Designing a nanobody against a subtilisin inhibitor domain

We begin with a nanobody of 120 residues, numbered sequentially rather than by an antibody scheme: QVQLVETGGGLVQAGGSLRLSCAASGNTFSIFLMGWFRQAPGKQRELVAAIINGGITGYADSVKGRFTISRDNTKGSVYLQMNSLKPEDTAVYYCAALDEGYEGYGFSYWGRGTQVTVSS

Its target is a subtilisin inhibitor domain-containing protein from Couchioplanes caeruleus, or possibly one domain of it: MGTGVLAATAAPAVAAPAAASSTLALMVHDQTGAEPRMALLTCQPAGGAHPQAAGACTAVATVNGHLGVLDLNPNGACTREYQPVTASALGYWEGRPVRYSETFSNRCEMLRQTGPIFDF

This is the structural model for those sequences.
């Protein structure tokens, strides 16, 4: 039987191309901190230094990386205190560029809209 | 370990230009993001511009269209071309880098800063 030589081989580990990767540098900066907080988030698999990486990756996936359309808890209640906080992201979602920045009136509003993504 | 050294600051009249340079030395292989921050007297440090692996850039709204961040891949240097400078751009400018393996919050490395002063 033989002719089935196939060869086989080995296809090694051709790792998935970088175009499938998702890596976001996330930043939160408020009026009381001297320096912004940053976390690196990687997805597929979830990781980085983000303390809630799996939940954050799920939330980003819900909007396919378009962070400006997040409103994860539209009926949530927040105080009306004005202590502005800016959330920003720069990187790639599944190979597509992500550039995002939004200033919220306070941290409660940021967390209500963005969930775990900027909860660090 | 990585060291960042900024150069190129100075005095310039409003409307003028400066080019800042950030030289990175040491084990720079895993740096994901390099960026420029600035801090004016009495104000908090703010992000000015950032560039990530793959060349995607982000800018603060206050500098869009006037400042350009770029990278020389052969030297590992990052530059900030600042055009149409205004007195409000007066600040100490810092280079910062985020390492892919950094598990803390904030940036992994910071330079000492370079002063930019824009006169009326």
């Amino acid at each position: 039987m033989g002719t089935g030589v196939l060869a086989a081989t080995a296809a090694p580990a051709v790792a998935a191309p970088a175009a499938a990767s998702s890596t976001l540098a996330l930043m939160v900066h408020d009026q009381t901190g001297a320096e912004p907080r940053m976390a690196l988030l990687t997805c597929q698999p979830a990781g980085g230094a983000h303390p809630q990486a799996a939940g954050a990756c799920t939330a980003v996936a819900t909007v396919n990386g378009h962070l400006g359309v997040l409103d994860l808890n539209p009926n949530g209640a927040c105080t009306r205190e004005y202590q502005p906080v800016t959330a920003s992201a720069l990187g790639y979602w599944e190979g597509r560029p992500v550039r995002y920045s939004e200033t919220f009136s306070n941290r409660c509003e940021m967390l209500r809209q963005t969930g775990p993504i900027f909860d660090f | 370990q990585v060291q960042l050294v900024e150069t190129g600051g100075g005095l310039v009249q409003a409307g003028g230009s400066l080019r800042l340079s950030c030289a990175a030395s040491g084990n720079t292989f895993s740096i994901f993001l390099m960026g420029w921050f600035r801090q004016a007297p009495g104000k908090q440090r703010e992000l000015v511009a950032a560039i990530i692996n793959g060349g995607i850039t982000g800018y603060a709204d206050s500098v869009k269209g006037r400042f350009t961040i770029s990278r020389d891949n052969t030297k590992g240097s990052v530059y900030l071309q600042m055009n149409s400078l205004k007195p409000e751009d007066t600040a100490v400018y810092y280079c910062a880098a985020l390492d892919e393996g950094y598990e803390g919050y904030g940036f992994s490395y910071w330079g000492r800063g370079t002063q930019v002063t824009v006169s009326s």

Every structure and binding effect here is computed, and none is measured.

The nanobody sits across the target's strands and neighbouring loops. In CDR1, F32 rests on target T23, A25 and L40. CDR2 covers target L90, G91, Y92 and P97, and its backbone hydrogen-bonds to Y92 and R99. CDR3 meets target M38 and P51, while framework R45 forms a salt bridge with target E35. Each candidate swaps binder residues in the template, our best design so far.

In CDR3, L98 grazes target A25, M38 and L40, and E103 grazes A49. Hypothetically, would L98→I with E103→D make binding worse or better? Neither, by prediction, so the template stays. I98 settles against target M38, but framework F37 loses target M27, and these small changes may offset each other.

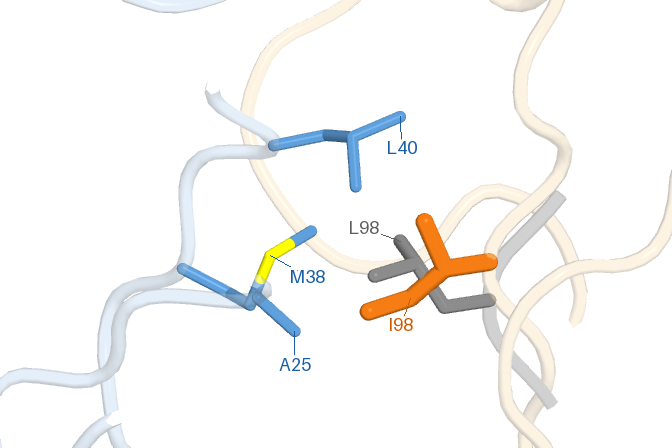
L98→I beside target A25, M38 and L40, with the old side chain gray, the new one orange and target residues blue. Only one of the repeated predictions is pictured each time, with dashes for its possible hydrogen bonds; the description keeps to bonds found in a majority of the models.

In CDR2, I56 lies against target Y92 and P97, while G58 hardly reaches L90. With I56→V and G58→D, would the complex be more or less stable? More stable, in the model, and this becomes the template. V56 keeps target P97, and D58 rests against L90 and R99, perhaps filling space that glycine leaves empty.

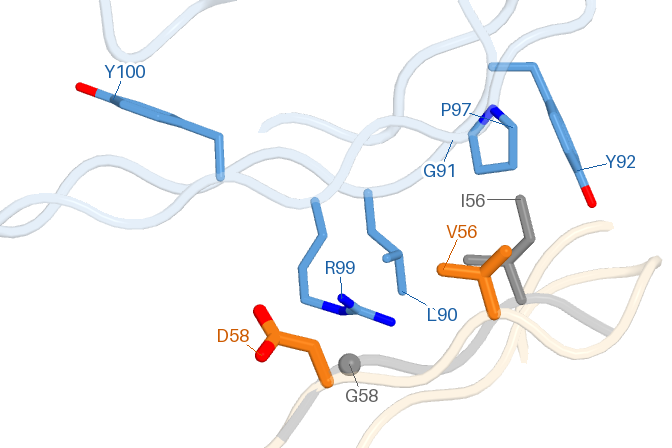
I56→V and G58→D near target L90, Y92, P97 and R99.

G55 in CDR2 skims target Y92, and G104 in CDR3 skims A49. If we make G55→R and G104→S, do we lose affinity? Yes, predicted affinity falls sharply, and no reliable bound arrangement emerges. Glycine permits turns that other residues resist, so either loop may be strained.

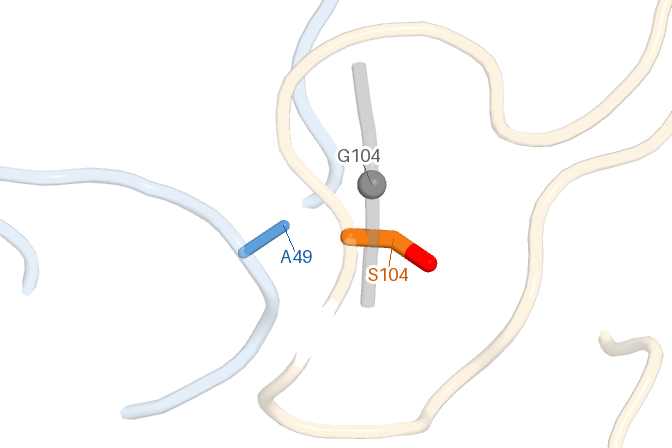
G104→S beside target A49.

In CDR2, I51 has no consistent target contact, while I52 covers target L90, G91 and Y92. What do I51→W and I52→L do to binding? They leave predicted binding about unchanged, and neither is kept. L52 covers the same residues, as we might expect of a similar hydrocarbon, and W51 finds no steady partner.

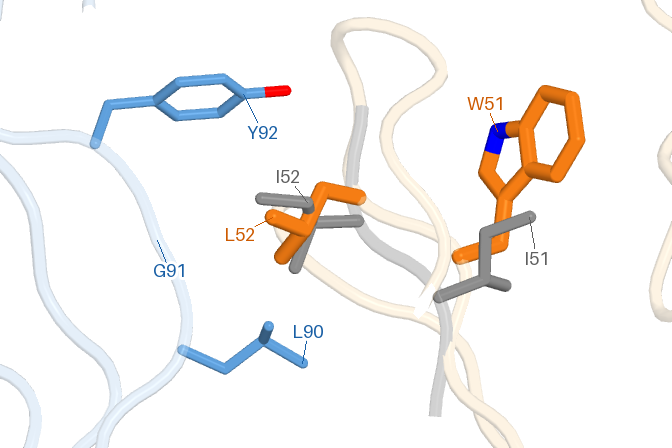
I51→W and I52→L with target L90, G91 and Y92.

The template's F32 nestles among target T23, L40, G91 and Y92, and its E103 brushes G48 and A49. How do F32→L and E103→D affect the thermodynamic favourability of binding? Computed favourability drops steeply, leaving the binder's position uncertain. Since an earlier candidate tolerates D103, the missing aromatic ring is the likelier cause.

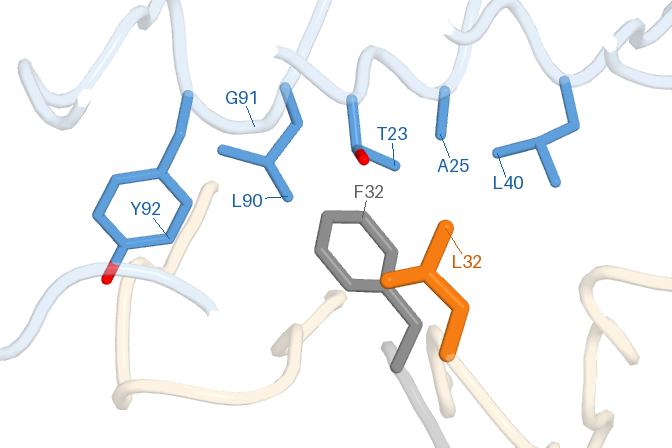
F32→L among target T23, L40, G91 and Y92.

V56 touches target P97, and Y105 in CDR3 touches target A39. Would V56→I with Y105→F make a worse binder or a better one? Neither, the prediction says, and the template stands. I56 adds target L90 and Y92, and F105 adds P51 and F120, yet the wider contact brings no evident benefit.

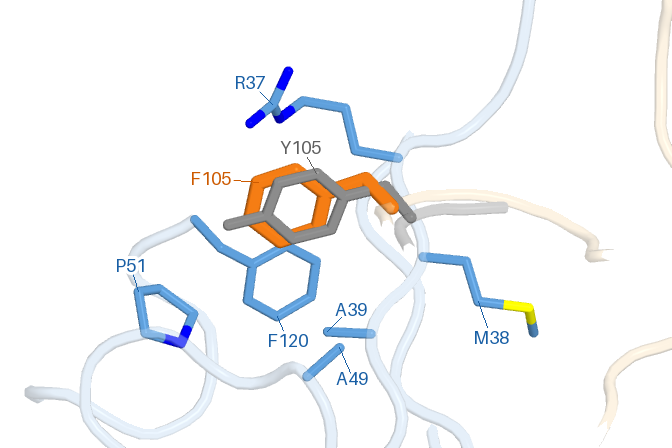
Y105→F near target A39, P51 and F120.

F32 spans target T23, L40, G91 and Y92, and the backbone of N53 in CDR2 hydrogen-bonds to that same tyrosine. If F32→M and N53→W went in, would the complex be more or less stable? Far less stable, by prediction, with no dependable placement. Flexible methionine may replace the ring poorly, or tryptophan may crowd CDR2.

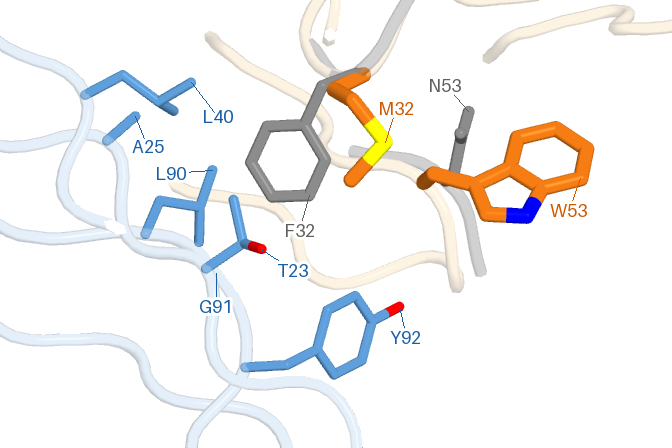
F32→M and N53→W laid onto the template's pose near target T23, L40 and Y92.

G55 lightly touches target Y92, while G106 in CDR3 shares a backbone hydrogen bond with target M38. Do G55→K and G106→E cost us affinity? Yes, the predicted loss is large, and the binder cannot be placed with confidence. Again two glycines go together, and either may be needed for loop shape.

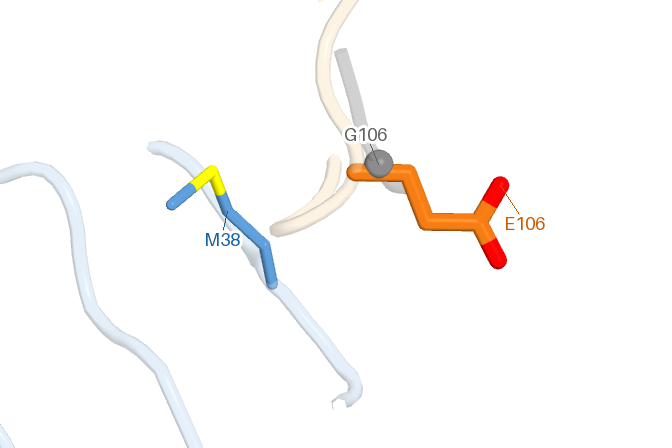
G106→E laid onto the template's pose beside target M38.

L33 in CDR1 just reaches target A25 and L90, and Y102 in CDR3 just reaches A49. What happens to binding with L33→K and Y102→L? Modelled binding is severely impaired, and no convincing complex forms. A charge beside that nonpolar patch could be costly, though losing the tyrosine may also matter.

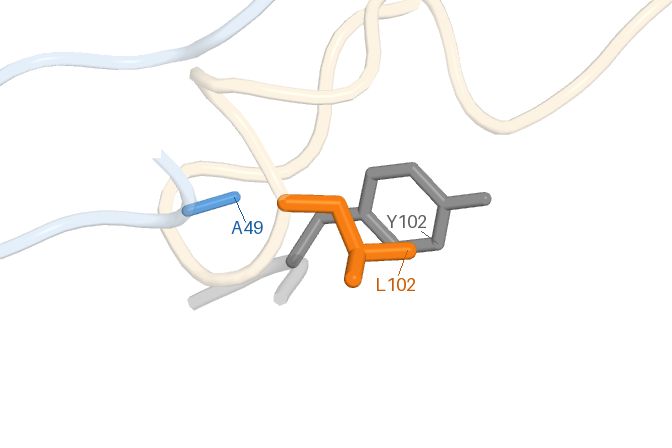
Y102→L laid onto the template's pose beside target A49.

I52 covers target L90, G91 and Y92, and E103 skirts G48 and A49. How does the favourability of binding respond to I52→T and E103→R? It rises greatly in the prediction, and both swaps enter the template. T52 stays against target L90 and Y92 and hydrogen-bonds to the tyrosine, whose backbone partner shifts from binder N53 to G54. R103 leans on target G48. The new hydroxyl, the longer positive side chain or both could explain the gain.

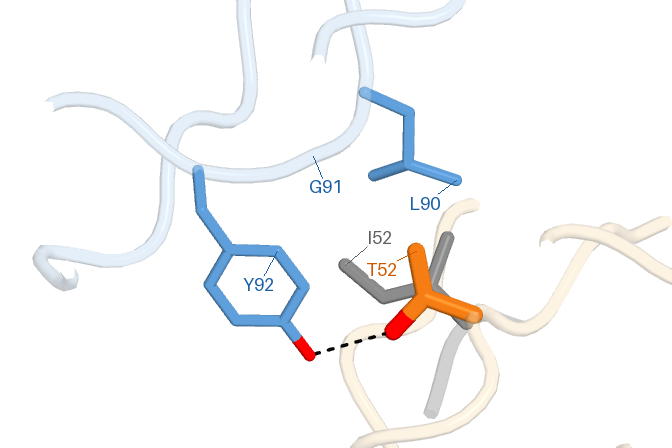
I52→T beside target L90, G91 and Y92.

Return to G106, whose backbone pairs with that of target M38. Would G106→I make binding worse or better? Worse, as computed, so glycine stays. I106 loses the hydrogen bond and only brushes target E35, P36 and M38, while binder Y105 leaves target A39. The branched side chain probably keeps the backbones apart.

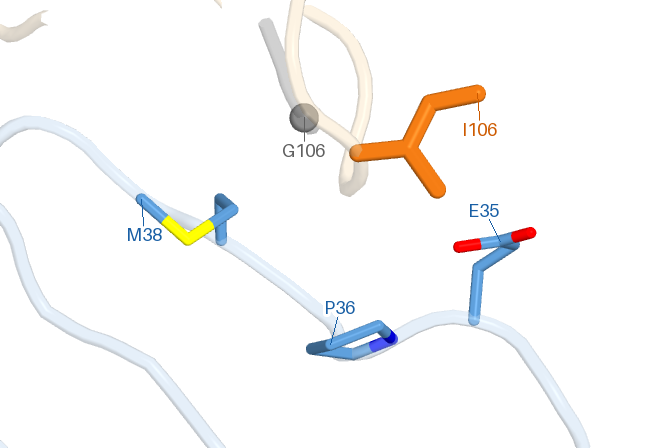
G106→I near target E35, P36 and M38.

F32 sits against target T23, L40, G91 and Y92, and F107 in CDR3 against target M38. Would F32→I with F107→L leave the complex more or less stable? Much less stable, the model suggests, with no trustworthy pose. Every replacement of F32 accompanies a large loss, which points to its ring, although none is made alone.

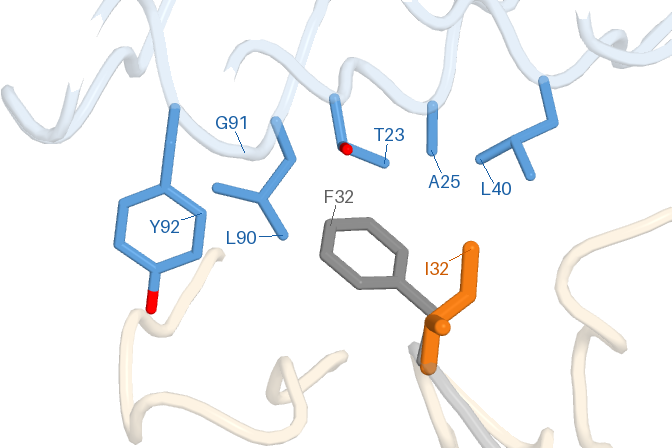
F32→I laid onto the template's pose near target T23, L40, G91 and Y92.

F107 still rests on target M38. If we make F107→W, do we lose affinity? No, we gain predicted affinity, and tryptophan joins the template. W107 keeps target M38, and binder Y105 now reaches target P51. This swap earns the credit alone, plausibly because a broader ring fits better against methionine.

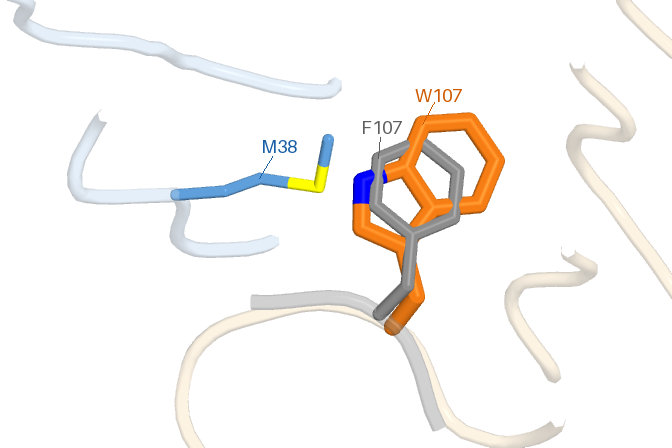
F107→W beside target M38.

L33 makes glancing contact with target A25, M38 and L90, while R103 leans on G48. What do L33→F and R103→P do to binding? They badly impair it in the model and are dropped. F33 presses more closely on those same neighbours, but P103 gives up target G48 and only skims A49. Proline may distort CDR3, or the ring may crowd the interface.

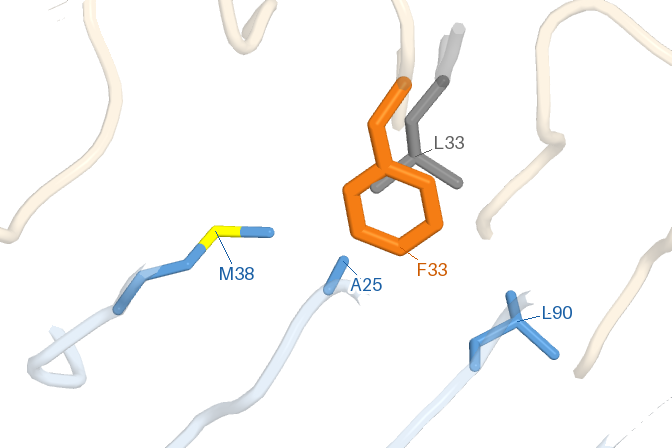
L33→F among target A25, M38 and L90.

In this template, V56 contacts target Y92 and P97. How does V56→F affect the favourability of binding? Computed favourability is essentially unaffected, so valine remains. F56 reaches target L90, P97, V98 and R99, and binder D58 gains a salt bridge to R99. Binder G54 loses its hydrogen bond to target Y92, however, which may cancel the gains.

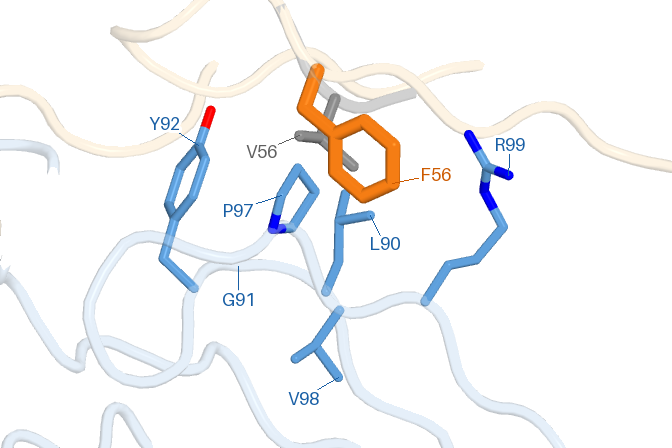
V56→F near target L90, Y92, P97, V98 and R99.

G104 grazes target A49, and Y105 lies on A39, A49 and P51. Would G104→E with Y105→I make binding worse or better? Better, by prediction, and we carry both forward. I105 fits against target R37, A39 and F120, and binder L98 closes on target M38. E104 only brushes target M38 and A49, so repacking around isoleucine is a tempting explanation, but the swaps are not separated.

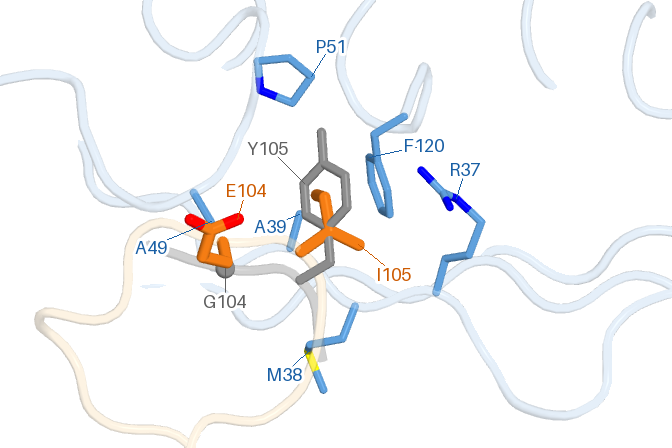
G104→E and Y105→I near target R37, M38, A39, A49 and F120.

V56 now touches target L90, Y92 and P97, and I105 touches R37, A39 and F120. With V56→K and I105→Y, would the complex be more or less stable? Far less stable, as modelled, with no well-defined pose. Earlier templates accommodate Y105, so suspicion falls mainly on lysine's charge against a largely nonpolar patch.

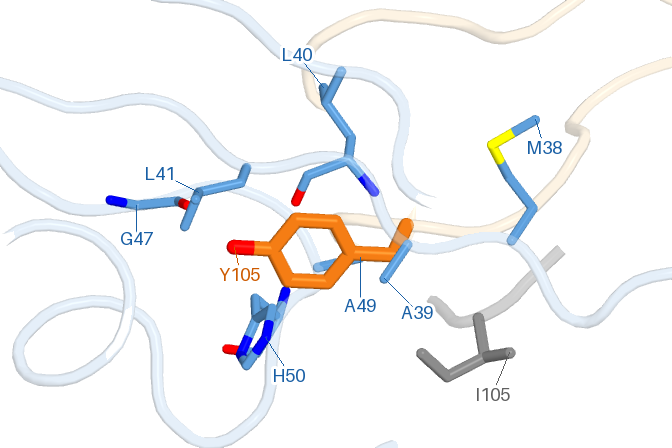
I105→Y laid onto the template's pose near target M38, A39 and A49.

D58 rests against target L90 and R99. If we make D58→L, do we lose affinity? No, predicted affinity is roughly kept, and the template is unchanged. L58 keeps target L90 but leaves R99, while binder L33 also settles on L90. A negative charge here appears dispensable.

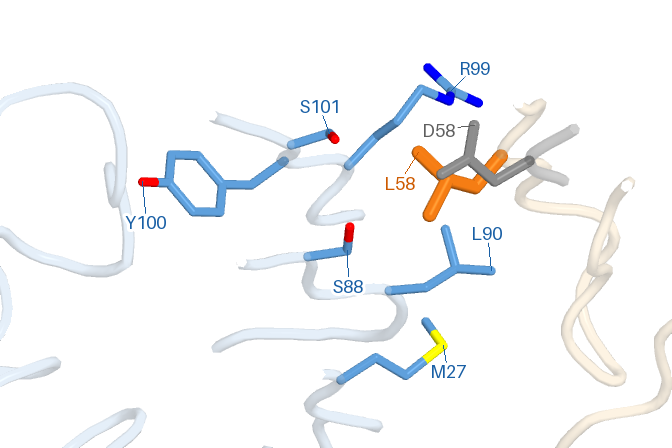
D58→L beside target L90 and R99.

Y102 lightly contacts target L40, G48 and A49, and I105 sits on R37, A39 and F120. What do Y102→D and I105→Y do to binding? They impair predicted binding, so neither is adopted. D102 merely grazes target A49, and Y105 trades R37 for P51 while keeping A39 and F120. Isoleucine may suit this spot better, though removing the ring at 102 could contribute.

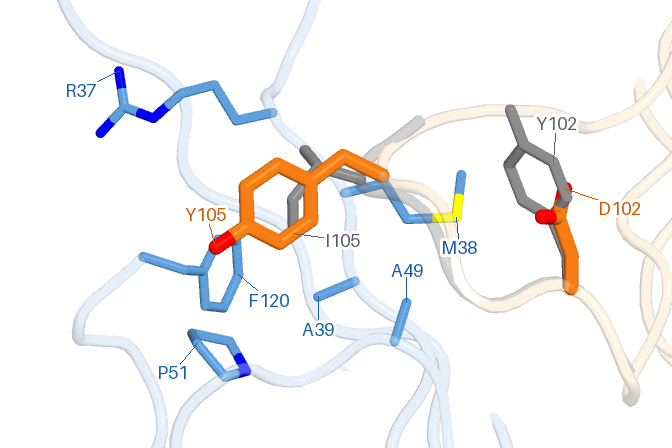
Y102→D and I105→Y near target R37, A39, A49, P51 and F120.

The best design overall carries I52→T, I56→V, G58→D, E103→R, G104→E, Y105→I and F107→W. It is predicted to bind far better than the start, with a confidently modelled interface.

Its sequence is: QVQLVETGGGLVQAGGSLRLSCAASGNTFSIFLMGWFRQAPGKQRELVAAITNGGVTDYADSVKGRFTISRDNTKGSVYLQMNSLKPEDTAVYYCAALDEGYREIGWSYWGRGTQVTVSS

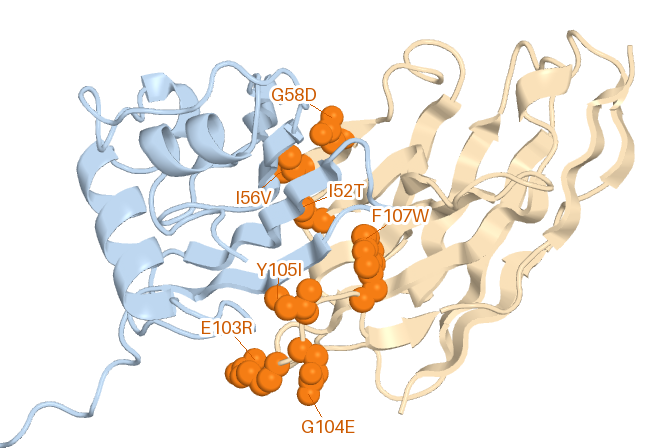
The final complex, with the target pale blue, the binder pale orange and side chains that differ from the start as orange spheres.

So what does this target want from a binder? Around target L90 and Y92, the predictions favour phenylalanine at binder position 32 and a small hydrogen-bonding threonine at 52, whose gain is shared with arginine at 103. Position 56 accepts hydrophobic side chains of several sizes, and aspartate or leucine serves at 58. Around target M38, they favour glycine at binder position 106 for backbone pairing, tryptophan at 107, and isoleucine at 105 together with glutamate at 104. Framework R45 keeps its salt bridge to target E35, though its value is untested.

The predictions argue against bulk at binder position 106 and, on the weaker evidence of paired swaps, against replacing F32, putting long positive side chains at 33, 55 or 56, or combining a ring at 33 with proline at 103. They favour added contact most convincingly where the backbone hydrogen bonds to the target survive.